# Nanobody mutations at a helical site on a Porphyromonas DUF4878 protein

The site on the target, a DUF4878 domain-containing protein from Porphyromonas, posed a problem of mixed chemistry. Leucines and a tyrosine lay along a helix beside basic residues, while nearby strands and loops were rich in acidic ones. A binder had to cover the nonpolar surface without burying those charges unpaired.

Target sequence: MKRWKIGAALFAAALMAGCSSSGPKDAVKNFSENMAKQKYEEAKKYCTERTNKLVDLYGALGGEAKPNYKFTFIKDSIVEKEAWVTYLDFEDDTTTVHVVNIDNKWLVDEAIGK

Starting nanobody (VHH) sequence: ELQLVESGGGLVQAGGSLTVSCAASGDTFSIILMGWSRQAPGKERELVAEIRLDGRTRYADTVKGRFTISRDNAKNTLYLQMNSLKPEDTAMYYCAALQEGGGEYTNHWGQGTQVTVSG

This is the structural model for those sequences.
Amino acid sequence: MKRWKIGAALFAAALMAGCSSSGPKDAVKNFSENMAKQKYEEAKKYCTERTNKLVDLYGALGGEAKPNYKFTFIKDSIVEKEAWVTYLDFEDDTTTVHVVNIDNKWLVDEAIGK
Amino acid sequence: ELQLVESGGGLVQAGGSLTVSCAASGDTFSIILMGWSRQAPGKERELVAEIRLDGRTRYADTVKGRFTISRDNAKNTLYLQMNSLKPEDTAMYYCAALQEGGGEYTNHWGQGTQVTVSG
């Protein structure tokens, strides 16, 4: 599996390359702050479709909201259409998440284990 | 299809201990996250604990220090050891699992097991 494949990312070249660009850091900021506030539908705007399942599970588990959480950036690494962003999450853990660029939009792509 | 069946619930006195279990059966490949939620009458469901395949755990603040989640990957069984039980721990306890296959994730839930703490 691995590769990719297959399920092939479906990308359409943007008609206009100058659309509002949030970097990988901004994608993680928006995702994590919305998750902390339990705004799950809003959080899904900043992650890939497969990550939506993780969001759905967290919502169904009923975790506590952390409405005062502020995203704290530590560092990132960006290579072409992939990025890894390290930050302090809303559980006070230092975490690194994978972010991918699909159709000129950076999206959190959290793969859990394996 | 993956099935989750909880067991071990029952009546226990305040201050006591109880272990609930969740057995996974059927298509048990790649269960990458498991967890417990609970719902008391008149309250919203709340997270109790979760454990990832790599062993990382998270706990609700209301149970930290009293509850311990663990999983036995060889038996595909999730456990929740509950110590120092309080009446407010009375709830239906639900097992959940996140399963990965073919690049997709699927959520699964059990039917729940009742824990009643009498004070």
């Amino acid at each position: 599996m691995k590769r990719w494949k297959i399920g092939a990312a479906l990308f359409a070249a943007a008609l206009m390359a100058g659309c509002s660009s949030s970097g990988p850091k901004d994608a993680v900021k928006n995702f994590s702050e919305n998750m902390a506030k339990q705004k799950y539908e809003e959080a899904k705007k900043y992650c890939t479709e497969r990550t939506n399942k993780l969001v759905d599970l967290y919502g169904a588990l009923g975790g506590e909201a952390k409405p005062n959480y502020k995203f704290t950036f530590i560092k990132d690494s960006i290579v072409e259409k992939e990025a890894w962003v390290t930050y302090l999450d809303f559980e006070d853990d230092t975490t690194t998440v994978h972010v991918v660029n699909i159709d000129n939009k950076w999206l959190v792509d959290e793969a859990i284990g394996k | 299809e993956l099935q989750l069946v909880e067991s071990g619930g029952g009546l226990v006195q305040a201050g006591g201990s109880l272990t609930v279990s969740c057995a996974a059966s059927g298509d048990t490949f790649s269960i990458i996250l498991m967890g417990w939620s609970r719902q008391a009458p008149g309250k919203e469901r709340e997270l109790v604990a979760e454990i990832r395949l790599d062993g990382r755990t998270r706990y609700a603040d209301t149970v930290k220090g009293r509850f311990t989640i663990s999983r036995d990957n060889a038996k595909n069984t999730l456990y929740l050891q509950m110590n120092s039980l309080k009446p407010e721990d009375t709830a239906m306890y639900y097992c959940a699992a996140l399963q990965e296959g073919g690049g997709e994730y699927t959520n699964h839930w059990g039917q729940g097991t009742q824990v009643t703490v009498s004070g």

All structures and effects were computed, and none was measured experimentally. Numbering is sequential along each chain, not by an antibody scheme. Target residues are identified as such, and all others belong to the binder. Each candidate was made from the running best, and its mutations were carried forward only where stated.

(1) The first mutation was N to W at position 107, in CDR3. The starting design had no reliable pose, so the contacts of N107 were unknown. The predicted effect was negative. The candidate could not be placed reliably either, which left no structural explanation.

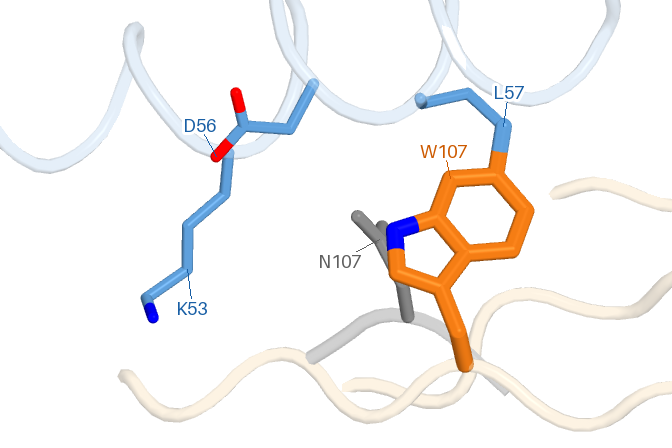
N to W at position 107, with the old side chain gray, the new one orange, and target K53, D56 and L57 blue. In every panel, a dashed line is a polar contact in that particular model; the text counts only contacts that most of the models share.

(2) S to I at position 30 replaced a small polar CDR1 residue whose contacts were likewise unknown. The calculation favored this candidate, and it became the running best. A pose could now be modelled, but I30 made no persistent contact with the target. Any benefit was presumably indirect, perhaps through the shape of the loop.

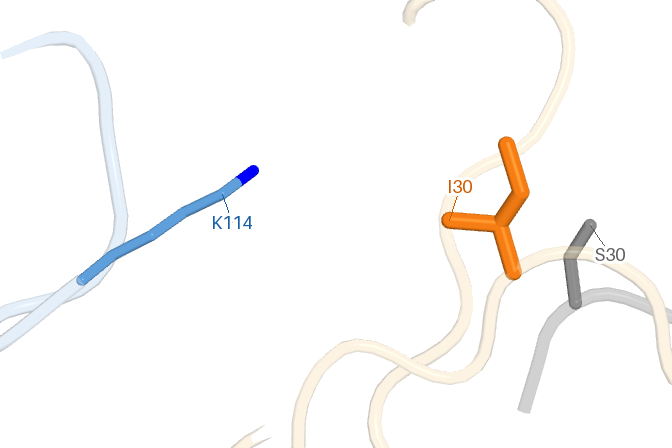
S to I at position 30, shown with target K114.

(3) In CDR3, G103 formed a backbone hydrogen bond to target R50. The mutation G to W at position 103 had a negative predicted effect. W103 only grazed target R50, suggesting that the loop gave up glycine's flexibility for little new packing.

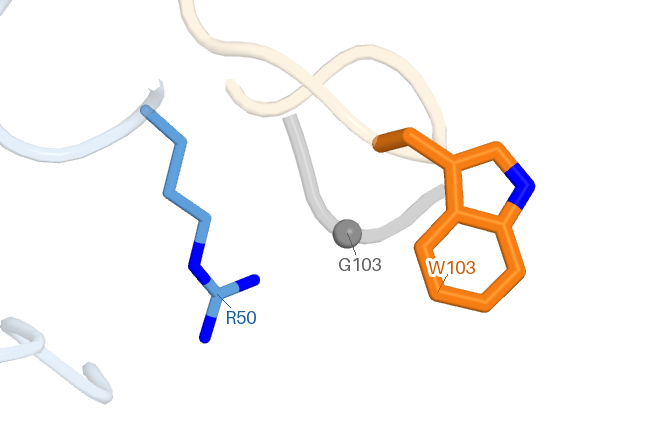
G to W at position 103, shown with target R50.

(4) This candidate combined L to V at position 33, R to L at position 52 and Y to I at position 105. L33 had brushed target L57 and Y58, R52 in CDR2 had hydrogen-bonded to target Y58, and Y105 in CDR3 had rested against target R50 and K53. The predicted effect was strongly negative. No dependable pose remained, and the loss could not be assigned to one mutation.

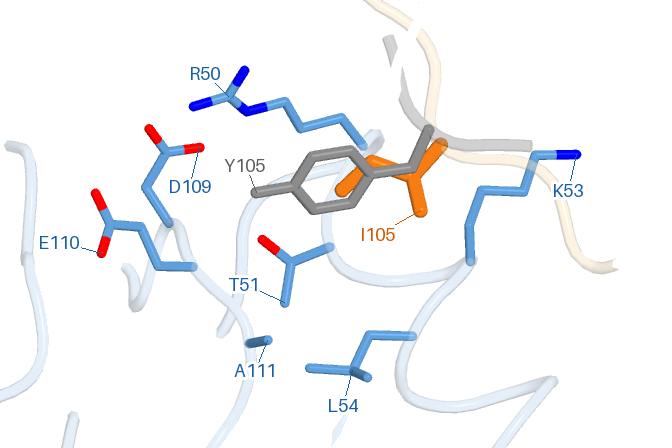
Y to I at position 105, overlaid on the earlier pose, with target R50, K53 and E110.

(5) G lacks a side chain, so N to G at position 107 removed a group that lay against target L57 and hydrogen-bonded to the backbone of target K53. The calculation strongly disfavored it. The binder's placement became uncertain, possibly because glycine both gave up packing and loosened CDR3.

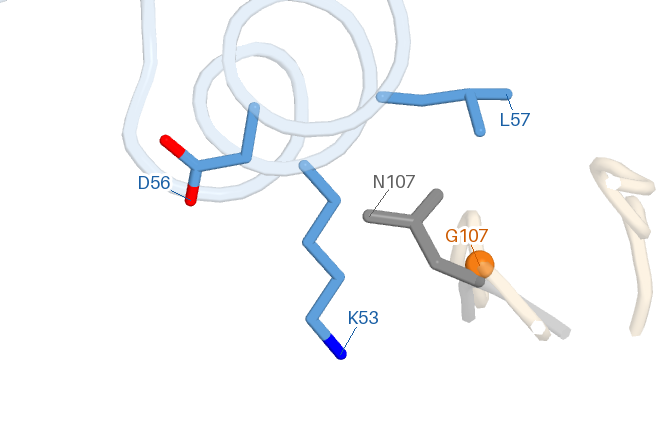
N to G at position 107, shown with target K53, D56 and L57.

(6) Y to W at position 105 enlarged the ring lying against target R50 and K53. The predicted effect was neutral. W105 kept those contacts and also reached target T51, L54 and E110, but the hydrogen bond from G103 to target R50 disappeared. The gains and the loss may have cancelled.

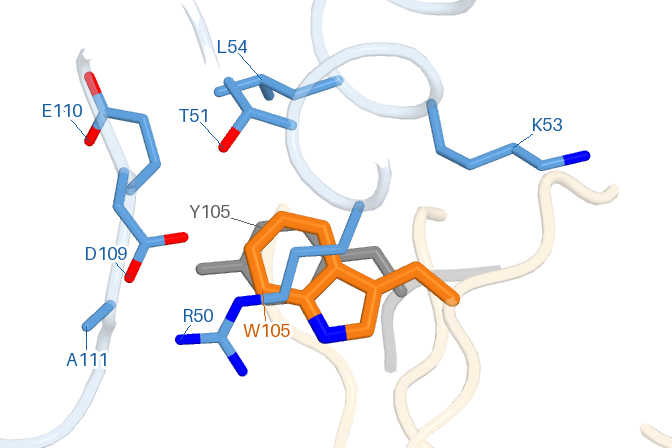
Y to W at position 105, shown with target R50, T51, K53, L54 and E110.

(7) Y to W at position 105 was next joined by R to K at position 56 and Q to E at position 99. Y105 had covered target R50 and K53, R56 in CDR2 had hydrogen-bonded to target T95, and Q99 in CDR3 had no regular partner. The prediction was essentially unchanged. K56 formed a salt bridge with target D89 and leaned on target D93, W105 again spread more widely, and E99 stayed unengaged. Additional contacts evidently did not guarantee a gain.

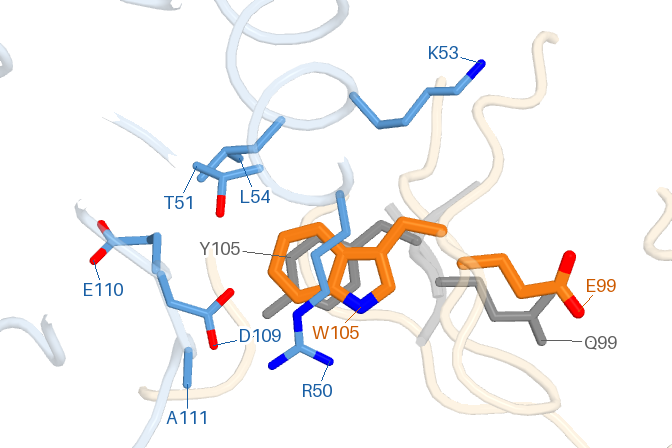
Y to W at position 105 and Q to E at position 99, with target R50, K53 and E110.

(8) A to R at position 96 altered the base of CDR3, where alanine lightly touched target L57 and L61. A large negative effect was predicted, and no credible pose was found. A long, charged side chain probably could not be accommodated beside these leucines.

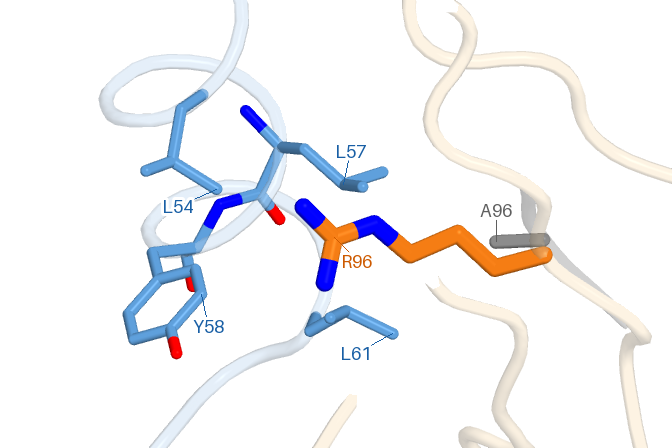
A to R at position 96, overlaid on the earlier pose, with target L57, Y58 and L61.

(9) R to F at position 52, R to D at position 58 and N to W at position 107 were made together. R52 had hydrogen-bonded to target Y58, R58 in CDR2 had contacted that tyrosine and paired with target E91, and N107 had engaged target K53 and L57. The candidate was heavily disfavored by the calculation and lacked a defined pose. Repulsion between D58 and target E91 was plausible, but this mutation was not tested alone.

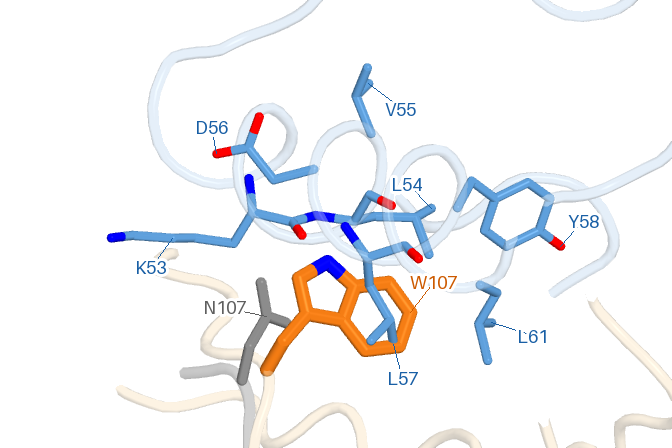
N to W at position 107, overlaid on the earlier pose, with target K53, L57 and L61.

(10) Y to D at position 105 put a short acid in place of the ring against target R50 and K53. The calculation showed no clear preference. D105 touched only target K53, and the hydrogen bonds of G103 and N107 were lost. Compensation may have come from L33, which settled against target L54 and L57, and from R56, which formed a salt bridge with target E110.

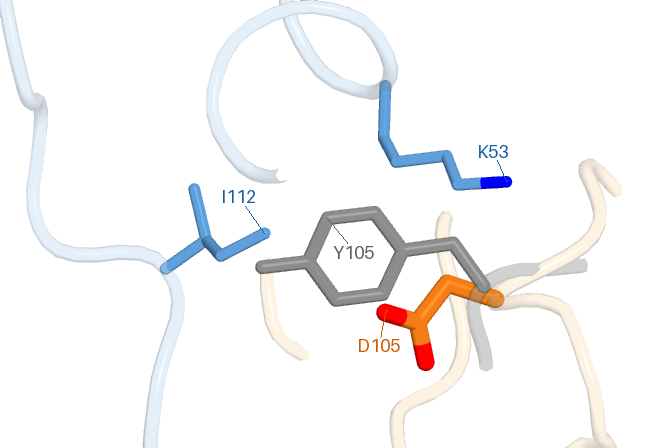
Y to D at position 105, with the old binder overlaid on the new pose beside target K53 and I112.

(11) This candidate carried R to L at position 52, G to E at position 103 and N to I at position 107. The original residues had hydrogen-bonded to target Y58, R50 and K53, respectively. The predicted effect was negative. In a shifted pose, I107 met target L57 and L61, while L52 and E103 found no lasting partners. L98 left target K53, W109 left target L57, and K64 approached the like charge of target K66. Any of these changes could have contributed.

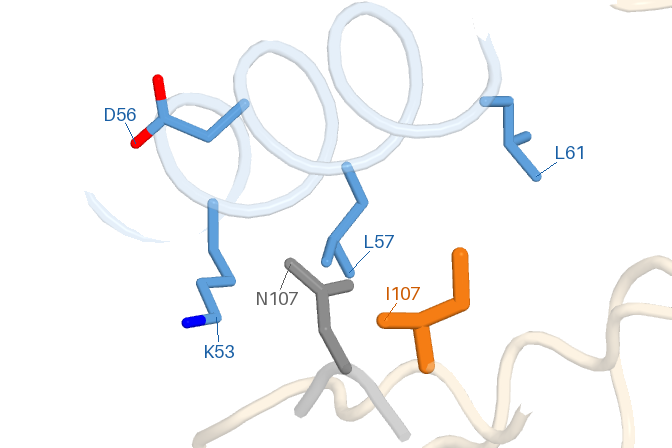
N to I at position 107, shown with target K53, L57 and L61.

(12) R to V at position 52 accompanied L to F at position 98 and N to Y at position 107. R52 had bonded to target Y58, L98 in CDR3 had sat against target K53 and L54, and N107 had contacted target K53 and L57. The calculation strongly disfavored the set and gave no trustworthy pose. The larger rings may have crowded the helix, although their effect was inseparable from the loss of R52.

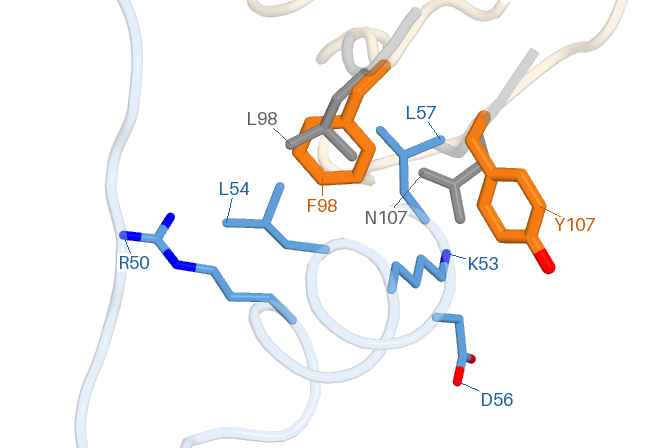
L to F at position 98 and N to Y at position 107, with target K53, L54 and L57.

(13) L to I at position 33 moved the branch point of a CDR1 side chain that skimmed target L57 and Y58. The predicted effect was negative, and the pose became uncertain. Such light contacts did not explain the result, though branching nearer the backbone may have disturbed local packing.

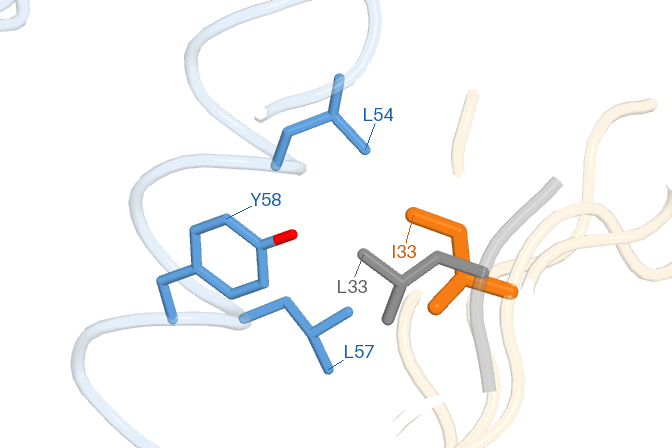
L to I at position 33, shown with target L54, L57 and Y58.

(14) The mutations here were R to V at position 52, R to E at position 56 and L to Q at position 98. The arginines had hydrogen-bonded to target Y58 and T95, and L98 had covered target K53 and L54. The predicted effect was strongly negative, with no settled pose. An acid near target D89 and D93 and a polar group beside target L54 were both possible causes, but neither was isolated.

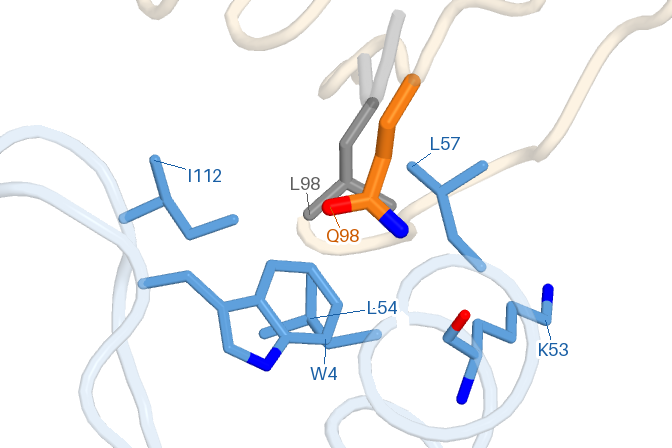
L to Q at position 98, shown with target K53, L54 and L57.

(15) R to K at position 56 was combined with G to R at position 101 and T to S at position 106. R56 had hydrogen-bonded to target T95, whereas the two CDR3 residues had no stable contacts. The predicted effect was positive, and all three mutations entered the running best. K56 formed salt bridges with target D89 and D93, L33 closed against target Y58, and R101 and S106 remained unengaged. Lysine appeared to suit the acidic patch, but it could not take sole credit, having also been present in the neutral candidate 7.

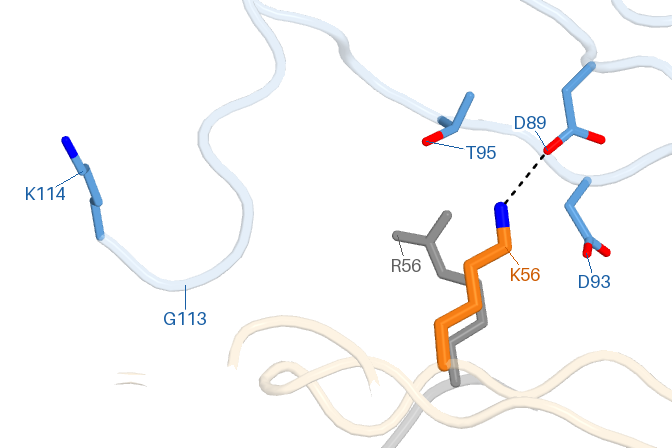
R to K at position 56, shown with target D89, D93 and T95.

(16) R to L at position 52 came with R to G at position 58 and E to M at position 100. R52 now rested on target I112 and R58 on target E91, while E100 in CDR3 grazed target R50. The calculation disfavored this candidate by a wide margin and could not place it reliably. Removing two positive charges near acidic target loops may have contributed.

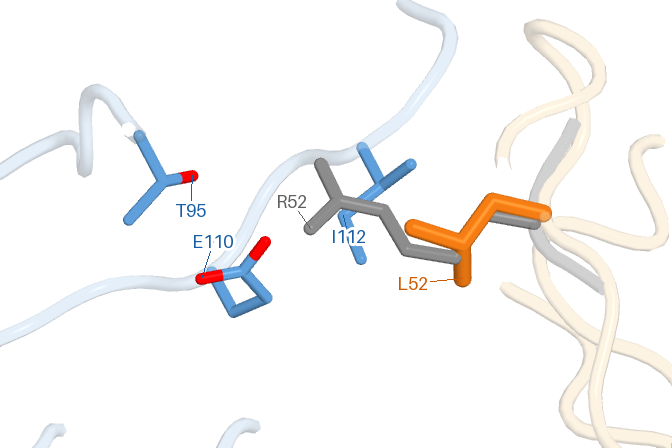
R to L at position 52, overlaid on the earlier pose, with target T95, E110 and I112.

(17) N to E at position 107 replaced the amide that contacted target L57 and the backbone of target K53. Little net change was predicted. E107 kept the packing but not the hydrogen bond. Elsewhere, L47 and R58 met target Y58 and D61 paired with target K66, while L33 and K56 lost contacts. Compared with glycine and tryptophan, this suggested that moderate size mattered more here than the hydrogen bond.

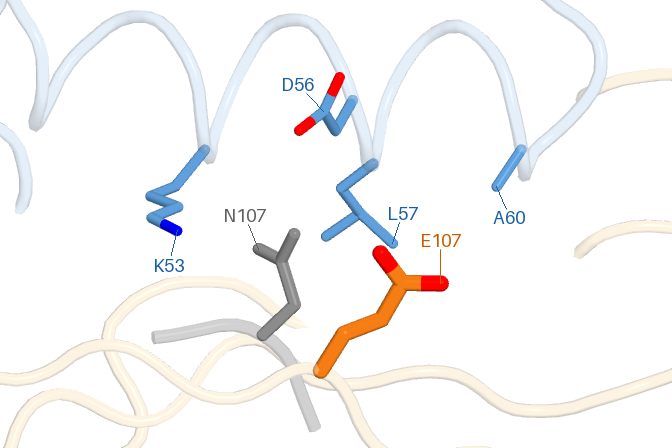
N to E at position 107, shown with target K53, D56, L57 and A60.

(18) Y to Q at position 105 removed a ring that by now contacted target R50, T51, K53 and E110 and hydrogen-bonded to the backbone of the last. The mutation was disfavored by the calculation. Q105 retained only target K53, and G103 lost its bond to target R50, which paired with E100 instead. The lost packing seemingly went without the compensation seen for aspartate in the earlier design.

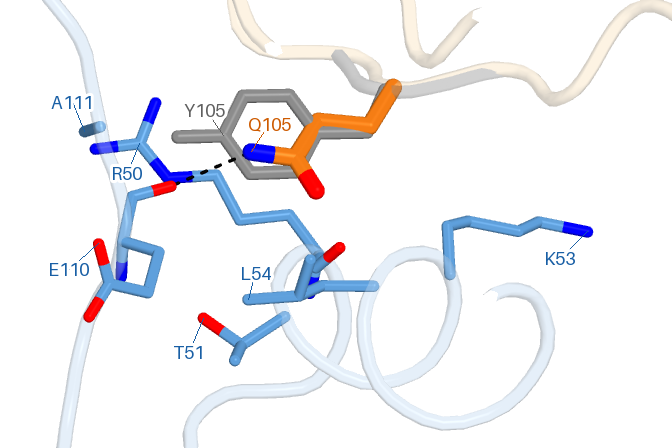
Y to Q at position 105, shown with target R50, T51, K53 and E110.

(19) E to T at position 50 shortened a CDR2 residue that lay against target Y58 and hydrogen-bonded to it. The calculation favored the candidate, which became the running best. T50 only brushed target L61, but L47 gained contact with target Y58, K56 a hydrogen bond to target T95, and R58 a salt bridge with target D89. L33 parted from target Y58 and Y105 from target T51. Removing a charge beside nonpolar surface probably let neighboring residues fit better.

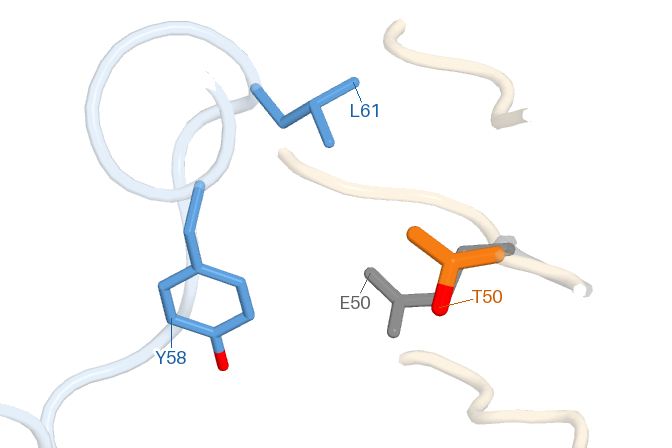
E to T at position 50, shown with target Y58 and L61.

Candidate 19 was the best overall, carrying I30, T50, K56, R101 and S106. The calculation strongly favored it over the start, although its predicted interface was only moderately confident.

Final sequence: ELQLVESGGGLVQAGGSLTVSCAASGDTFIIILMGWSRQAPGKERELVATIRLDGKTRYADTVKGRFTISRDNAKNTLYLQMNSLKPEDTAMYYCAALQERGGEYSNHWGQGTQVTVSG

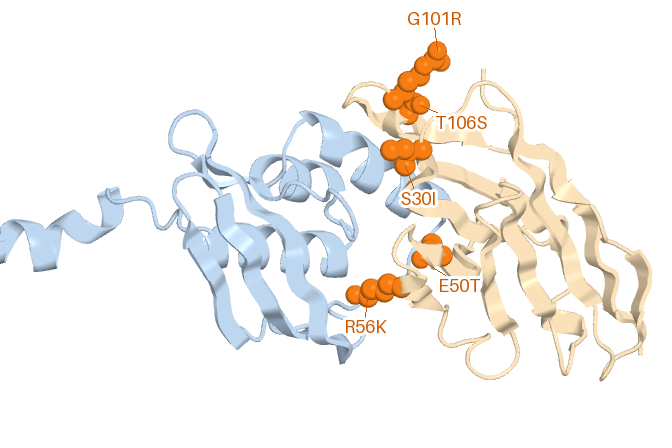
The final complex, with the target pale blue, the binder pale orange, and side chains that differ from the start as orange spheres.

Overall, the predictions favored nonpolar cover for the target helix. L98 lay on target K53 and L54, framework W109 on target L57, A60 and L61, and framework L47 on target Y58 and L61, with S37 hydrogen-bonding to the backbone of target L61. They also favored basic residues facing the acids: R52 at target E110, K56 and R58 at target D89, and K64 at target E91. Position 50 did better with small, neutral threonine than with glutamate. Position 107 suited a medium-sized polar residue, and position 105 accepted either aromatic ring tried, or aspartate, but glutamine was disfavored.

The predictions argued against bulk at positions 96 and 103, glycine or large rings at 107, and isoleucine at 33. Every candidate that replaced R52, R58 or L98 was also disfavored, always alongside other mutations, so keeping those residues was the cautious choice.